The starting design is a 93-residue minibinder whose three helices sit against a mostly helical surface of its target, a CZB domain-containing protein from Pseudomonadota.

Target: MSQLTELSQNLEQSITGASLLSNAELANLEELSLKLEVYKVLMGLSNLTAEQLPDYTECRLGQWYYAGEGKASFSKSSGYREMEKPHQAVHDNARNAVARFHNGDYDGALSALAAMEQANITVIKGMSHFLKL

Starting design: PPEFESIEERIEYIEGRLEALEDILERLYDALSRVDVEDADEEEIDELFEELKEVFESSDDDDSAPEDAELLEEEMSDEDFKELLRVFVRGAQ

Predicted starting complex, target first:
Amino acid sequence: MSQLTELSQNLEQSITGASLLSNAELANLEELSLKLEVYKVLMGLSNLTAEQLPDYTECRLGQWYYAGEGKASFSKSSGYREMEKPHQAVHDNARNAVARFHNGDYDGALSALAAMEQANITVIKGMSHFLKL
Amino acid sequence: PPEFESIEERIEYIEGRLEALEDILERLYDALSRVDVEDADEEEIDELFEELKEVFESSDDDDSAPEDAELLEEEMSDEDFKELLRVFVRGAQ
Repeated sequence: MSQLTELSQNLEQSITGASLLSNAELANLEELSLKLEVYKVLMGLSNLTAEQLPDYTECRLGQWYYAGEGKASFSKSSGYREMEKPHQAVHDNARNAVARFHNGDYDGALSALAAMEQANITVIKGMSHFLKL
Repeated sequence: PPEFESIEERIEYIEGRLEALEDILERLYDALSRVDVEDADEEEIDELFEELKEVFESSDDDDSAPEDAELLEEEMSDEDFKELLRVFVRGAQ
């Protein structure tokens, strides 16, 4: 009886842990997809506007961070806390780059793009900390 | 959206999606790595741009997706475009 119960609990914990890590990886990939969409706009391959880009609370990483499994499971990790401002900066600069591009401010669009990339490096480093768990 | 009977099936779906996007990124960064953007001439930049376009278009599962590219009146100078590519290359790291 206790052997079967213990095995079932161990399997459940392993599945839950794998699910949390998979969602963190998917969230990271969706941030990369956001970045690629910004590049498509600046290359003239997309006509998306800044309003059509999700803000930092609407994407999967934001949902994971503020309301989802990330908050419940990882909120005490230093990598988790360090992600909040860089994550917001990724989305703010992505939207700013697109908005400036559509206004013809190409120097401003490229500056916002560079800031988006810098913030994204910090987000990726924070996610790497979770993936090593 | 797919309905999954188990968490294992959900994980496989998520990992399959992740692999597809990583493949796209690998193809983009591979193309960028073959060109030294700082020293590239106009032909090399044009070829890189077309190669990046093809990767983006091949990753789009909707054949009608590039509907607005031909009508965009917004354009960057060649120097601004080189800067865009430099930012893209640095972001690959």

Binder helix 1 runs along the target from Ser19 to Leu32. Helix 2 gathers Phe49, Leu52 and Phe56 around target Met43, a long loop passes target Phe101 and Tyr106, and helix 3 lies across target Tyr39, Leu42, Leu110 and Leu113.

All structures and outcomes here are computed predictions, untested by experiment. Each mutant is made from the best design so far, called the working design, and compared with it.

## Mutant 1: I7T/Y29E

Introduced into the starting design, I7T/Y29E produces a predicted loss in binding. In helix 1, Ile7 rests against target Ser19, a contact the smaller, more polar threonine does not keep. Position 29 has no steady contact as tyrosine or glutamate, though it could matter through the binder's fold, so either edit may be responsible.

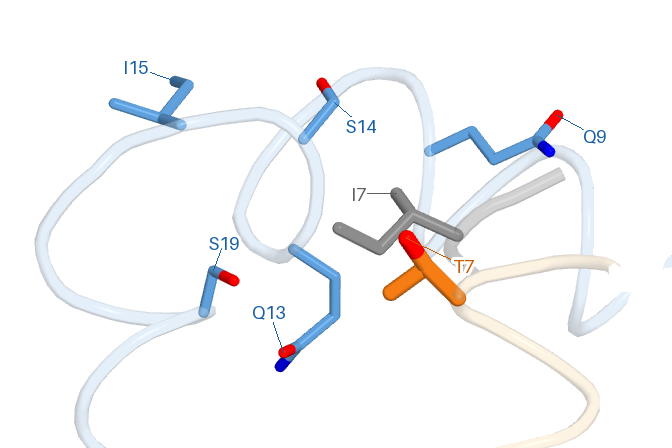
I7T near target Ile15 and Ser19, with the old side chain in gray, the new one in orange and target residues in blue. Each close-up shows one of several predicted models, with close polar atoms joined by dashes; the text counts only contacts that most of the models share.

## Mutant 2: E83I

With E83I, the mutant is expected to roughly match the working design, which stays as it is. Glu83 in helix 3 lies against target Leu110. Isoleucine might seem a natural partner for leucine, but it loses the contact. The binder shifts, gaining packing along helix 1 while losing hydrogen bonds to target Ser19 and Tyr106, changes that may cancel out.

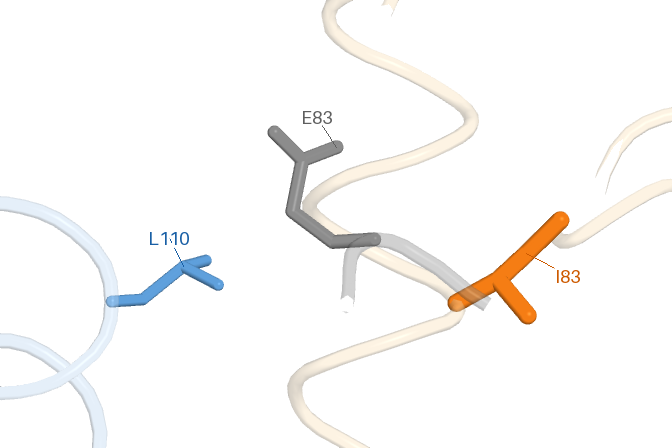
E83I beside target Leu110.

## Mutant 3: V87I

The predicted effect of V87I on binding is favorable. Val87 in helix 3 meets target Leu113 and Ala114, and isoleucine keeps both while also reaching Leu110. Its extra carbon probably fills spare room in this hydrophobic patch while preserving valine's branched shape. The edit is carried forward.

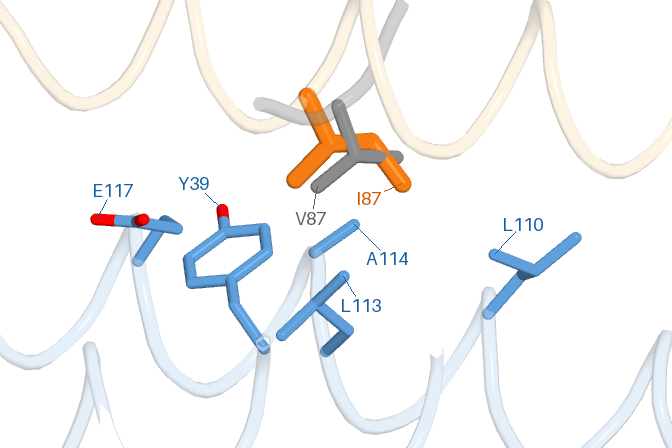
V87I among target Leu110, Leu113 and Ala114.

## Mutant 4: F56V

Carrying F56V, the binder is predicted to bind far worse than the working design. The Phe56 ring in helix 2 spans target Leu36, Lys40, Met43 and Leu45. Valine is also hydrophobic but probably too short to bridge them, and the mutant cannot be placed reliably on the target.

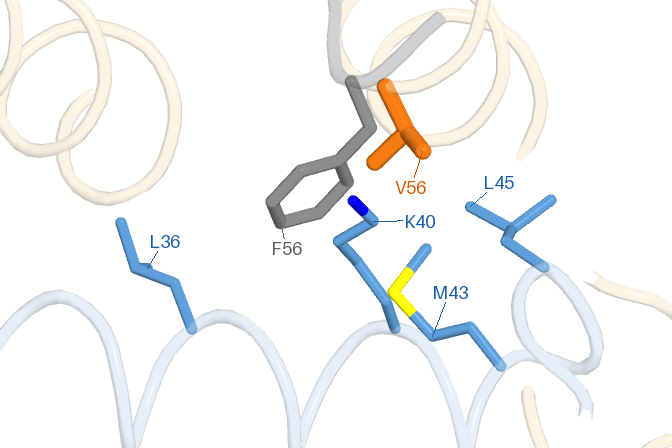
F56V laid onto the earlier pose, with target Leu36, Lys40, Met43 and Leu45.

## Mutant 5: D68N

In modelled binding, the D68N mutant is essentially unchanged, and it is not kept. Asp68, in the long loop, only grazes target Asn47, and its neutral counterpart asparagine finds no steady partner. The charge seems to matter little here.

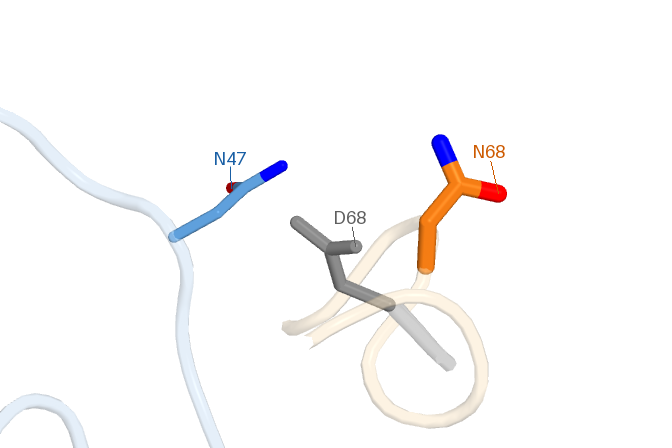
D68N near target Asn47.

## Mutant 6: I11L/R17Q/F88W

I11L/R17Q/F88W is a large step backward in predicted binding, and leaves the pose uncertain. In the working design, Ile11 touches target Ile15, Arg17 has no steady contact, and Phe88 in helix 3 sits against target Leu36 and Tyr39. Tryptophan may be too bulky for that spot, but its effect cannot be separated from the helix 1 edits.

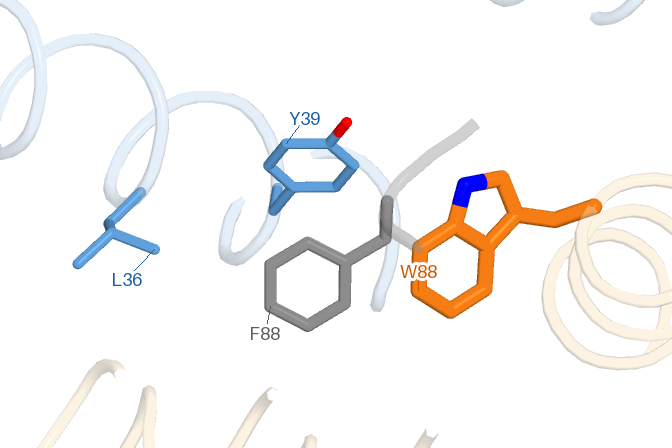
F88W laid onto the earlier pose, with target Leu36 and Tyr39.

## Mutant 7: L71F/G91R

Adding L71F/G91R to the working design produces a large loss in computed binding, with no dependable pose. Leu71 in the loop has no lasting target contact, while Gly91 in helix 3 skims target Lys35 and Glu117. Arginine could crowd that close approach or repel the lysine, though the loop edit may contribute too.

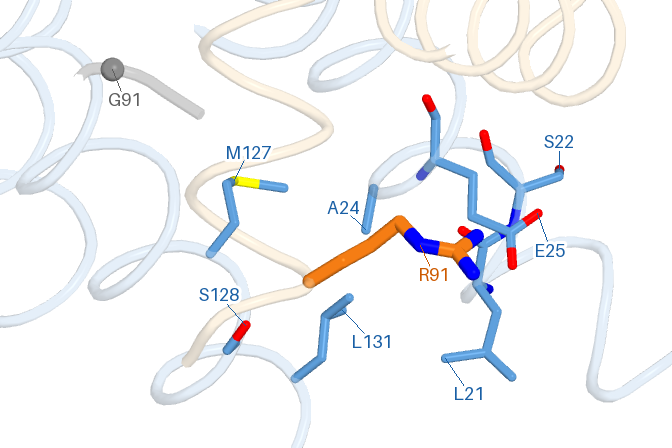
G91R laid onto the earlier pose, with target residues including Leu21, Glu25 and Met127.

## Mutant 8: F4N/F56D/L71Y

Against F4N/F56D/L71Y, the working design is expected to remain much the better binder. The mutant has no convincing placement. Of the residues replaced, only Phe56 steadily engages the target, so the likeliest cause is a short, charged aspartate facing hydrophobic target Leu36, Met43 and Leu45.

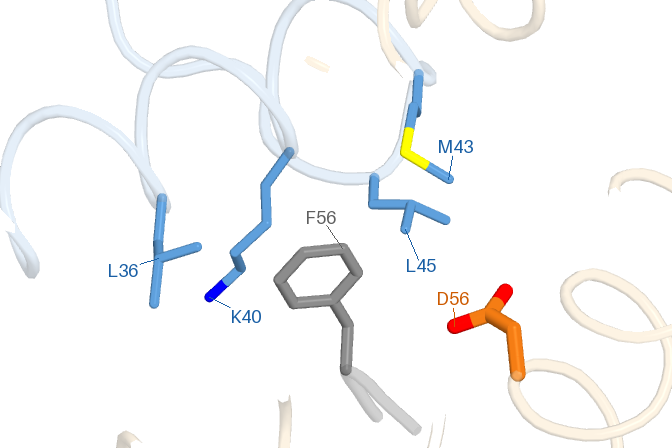
F56D laid onto the earlier pose, with target Leu36, Lys40, Met43 and Leu45.

## Mutant 9: E75F/L84F

The effect of E75F/L84F on predicted binding is severely detrimental, and the pose is unresolved. Glu75 in the loop only brushes target Tyr106, whereas Leu84 in helix 3 nestles among target Tyr39, Leu42 and Leu110. A rigid ring may not fit there, although this pair does not isolate the cause.

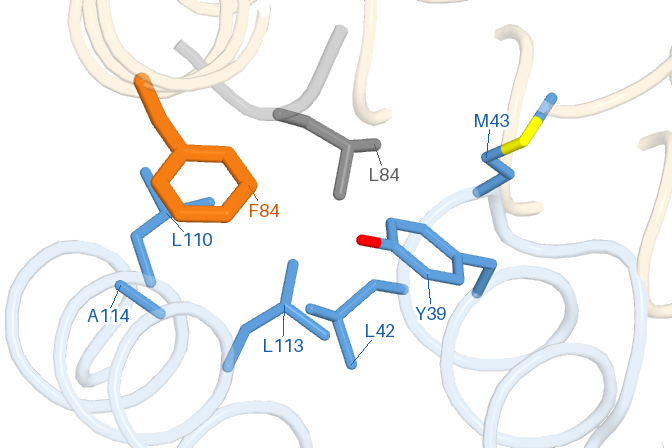
L84F laid onto the earlier pose, with target Tyr39, Leu42 and Leu110.

## Mutant 10: F4Y/L28D/L84S

With F4Y/L28D/L84S, the binder is modelled as binding far worse, and has no reliable position. Serine would leave much of Leu84's hydrophobic pocket empty. Phe4 has no steady contact and Leu28 only skirts target Leu36, but aspartate at 28 could also destabilize helix 1.

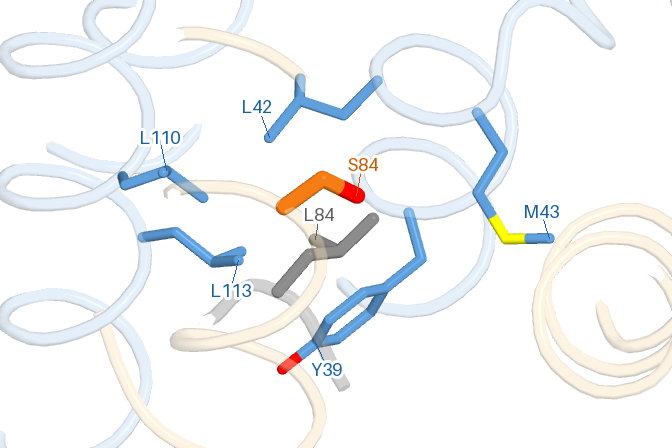
L84S laid onto the earlier pose, with target Tyr39, Leu42 and Leu110.

## Mutant 11: L52R/L71Y/L84Q

The L52R/L71Y/L84Q mutant is badly impaired in predicted binding, with its placement in doubt. Leu71 has no steady partner, but Leu52 covers target Met43 and Leu84 lies against neighboring Leu42. Arginine and glutamine would bring charged and polar groups onto this greasy surface, where shedding their water is probably costly.

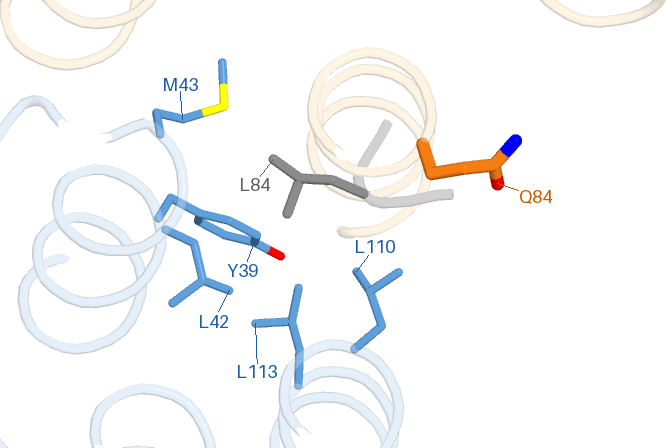
L84Q with target Tyr39, Leu42, Met43 and Leu110.

## Mutant 12: F88Y

For computed binding, F88Y is a major setback. It merely adds a hydroxyl to the ring that meets target Leu36 and Tyr39, yet no trustworthy pose remains. The site may lack either room or a hydrogen-bond partner for that group.

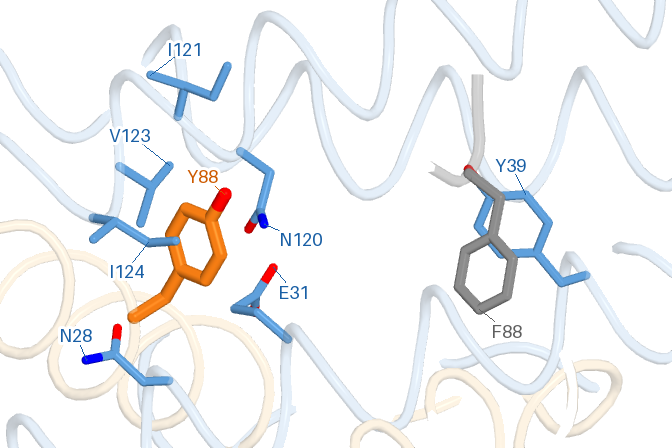
F88Y laid onto the earlier pose, with target residues including Tyr39, Asn120 and Ile124.

## Mutant 13: L21V/F49E/D68Y

Introducing L21V/F49E/D68Y produces about no net change in predicted binding, and the edits are dropped. Val21 keeps leucine's contacts with target Leu29 and Leu32. Glu49 loses most of phenylalanine's contact with target Met43, while Tyr68 gains a resting place on target Gly44 and Leu45. The loop's gain may offset the loss in helix 2.

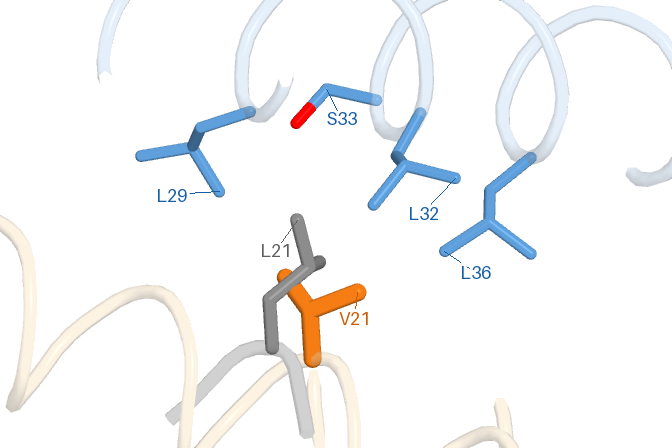
L21V beside target Leu29 and Leu32.

## Mutant 14: S64E/F88M

With S64E/F88M, the mutant is expected to outperform the working design, and both edits are carried forward. Met88 keeps the contact with target Tyr39 and trades Leu36 for Met43. A flexible, nonpolar chain may settle here more easily than any of the rings tried. In the loop, Ser64 has no steady contact and its replacement comes near the like-charged target Glu37, which offers no obvious benefit. Still, neither edit is tested alone.

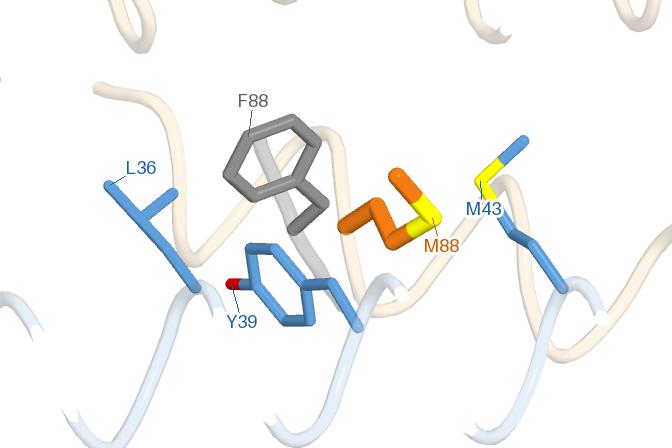
F88M with target Leu36, Tyr39 and Met43.

## Mutant 15: R10M/I11Q

The modelled effect of R10M/I11Q on binding is favorable, and both edits join the working design. In helix 1, Met10 stays against target Ser22 but gives up arginine's hydrogen bond to Asn23. Gln11, like the isoleucine before it, only brushes target Ser22. These contacts do not explain the gain.

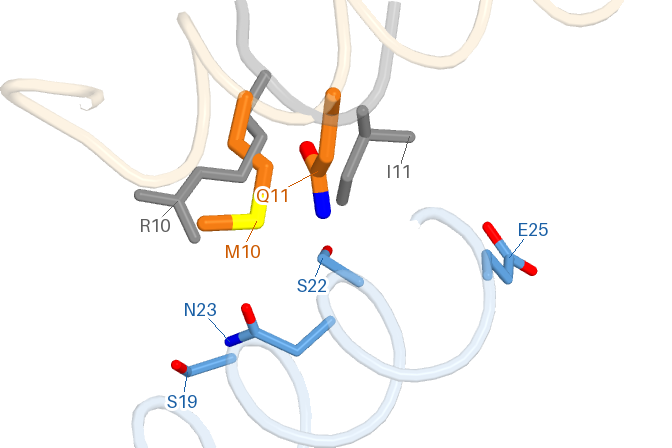
R10M/I11Q near target Ser19, Ser22, Asn23 and Glu25.

## Mutant 16: L84F

Carrying L84F alone, the binder is predicted to bind far worse and loses its well-defined pose. Leu84 now sits among target Leu42, Met43 and Leu110. Since phenylalanine is also hydrophobic, size or shape is the likely problem.

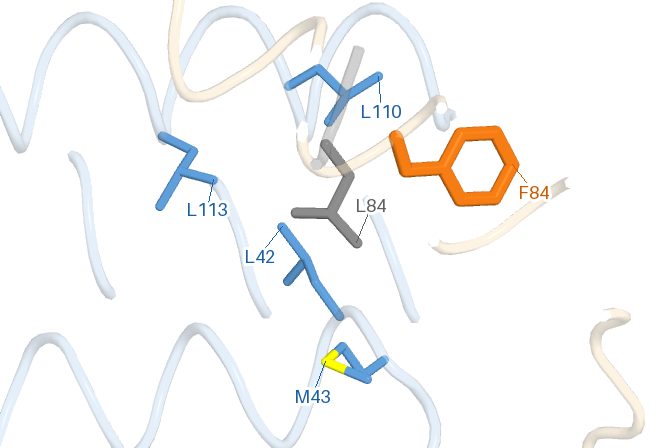
L84F laid onto the earlier pose, with target Leu42, Met43, Leu110 and Leu113.

## Mutant 17: F49E/F56Y/L84F

In the F49E/F56Y/L84F mutant, computed binding is heavily impaired and no clear pose emerges. All the original residues touch target Met43, so the edits bring a charge, a hydroxyl and extra bulk around one hydrophobic side chain. L84F alone gives a large loss, so this says little about tyrosine at 56.

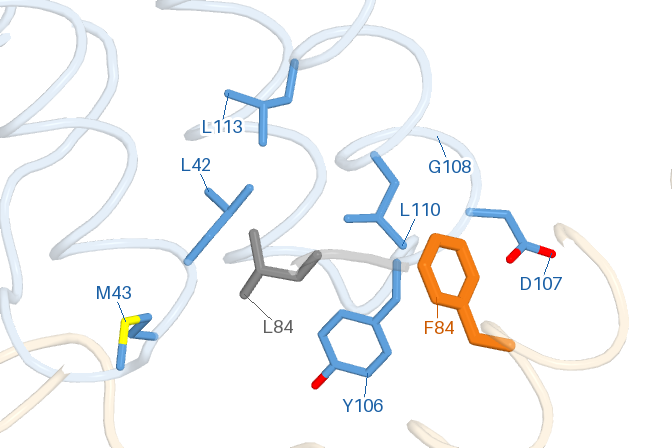
L84F laid onto the earlier pose, with target Leu42, Met43, Tyr106 and Leu110.

## Mutant 18: G91W

G91W is a long step back in predicted binding. The backbone of Gly91 now hydrogen-bonds to target Lys35; tryptophan loses that bond and leans on target Glu117. Elsewhere, Arg17 gains a hydrogen bond to target Ser33, and Leu84 and Ile87 reach target Tyr39, but Leu84 leaves target Met43 and Ile24 leaves target Leu36. The large ring seems to nudge the binder into a poorer fit despite the new contacts.

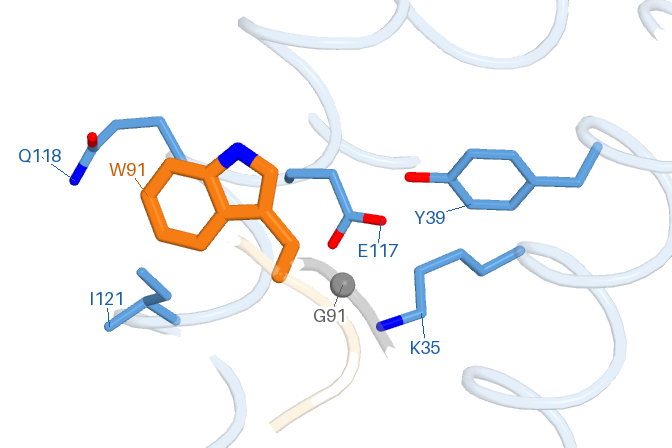
G91W near target Lys35, Tyr39 and Glu117.

## Mutant 19: P1S/L18G/D80Q

Introduced into the working design, P1S/L18G/D80Q produces a predicted gain in binding, and the edits are kept. Asp80 in helix 3 sits near another negative charge, target Asp107. Glutamine hydrogen-bonds to that residue instead, keeps the contact with target Leu110 and adds Tyr106. Meanwhile Ser1 and Gly18 have only faint contact with target Arg60 and Leu29, where proline and leucine packed. Replacing repulsion with a hydrogen bond is the most plausible source of the gain, though D80Q is not isolated.

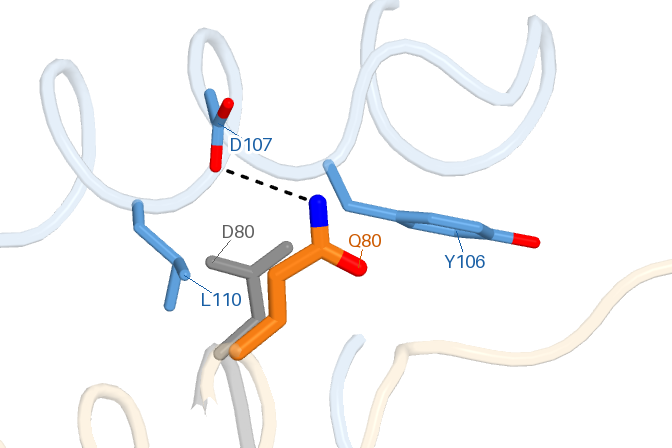
D80Q with target Tyr106, Asp107 and Leu110.

## What this target wants

That last mutant is the best design overall, predicted to bind far better than the start. It carries P1S/R10M/I11Q/L18G/S64E/D80Q/V87I/F88M.

Final design: SPEFESIEEMQEYIEGRGEALEDILERLYDALSRVDVEDADEEEIDELFEELKEVFESSDDDDEAPEDAELLEEEMSDEQFKELLRIMVRGAQ

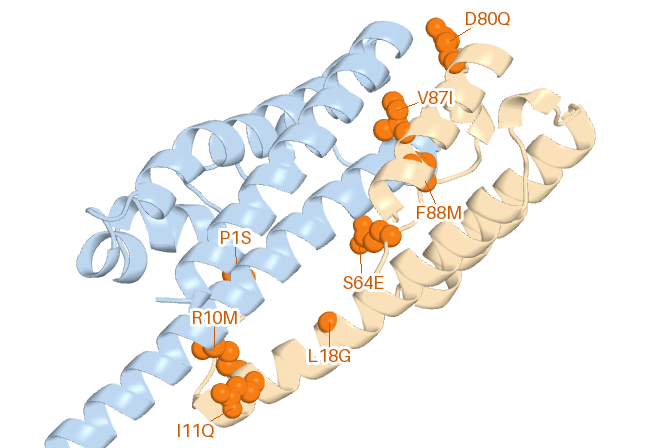
The final complex, with the target in pale blue, the binder in pale orange and side chains that differ from the start as orange spheres.

The predictions favor closely fitted hydrophobic side chains over target Tyr39, Leu42, Met43 and Leu110. On the binder, that means a broad phenylalanine at 56, leucine at 84 and isoleucine rather than valine at 87. Position 88 suits a nonpolar residue, with methionine appearing in an improved pair. Glycine at 91 lets the backbone approach target Lys35.

Around this core, the predictions appear to favor a neutral hydrogen-bonding residue at binder position 80, opposite target Asp107. Helix 1 lays Ile7, Ile14 and Leu21 along the target and accepts changes at 10, 11 and 18, while loop position 68 is also forgiving.

The clearest things to avoid are shrinking Phe56 to valine, enlarging Leu84 to phenylalanine, adding a hydroxyl to the ring at 88 and putting a bulky residue at 91. Polar replacements at 56 and 84 also fare badly, though only seen alongside other edits. In this modelled core, a side chain needs a matching shape as well as hydrophobic character.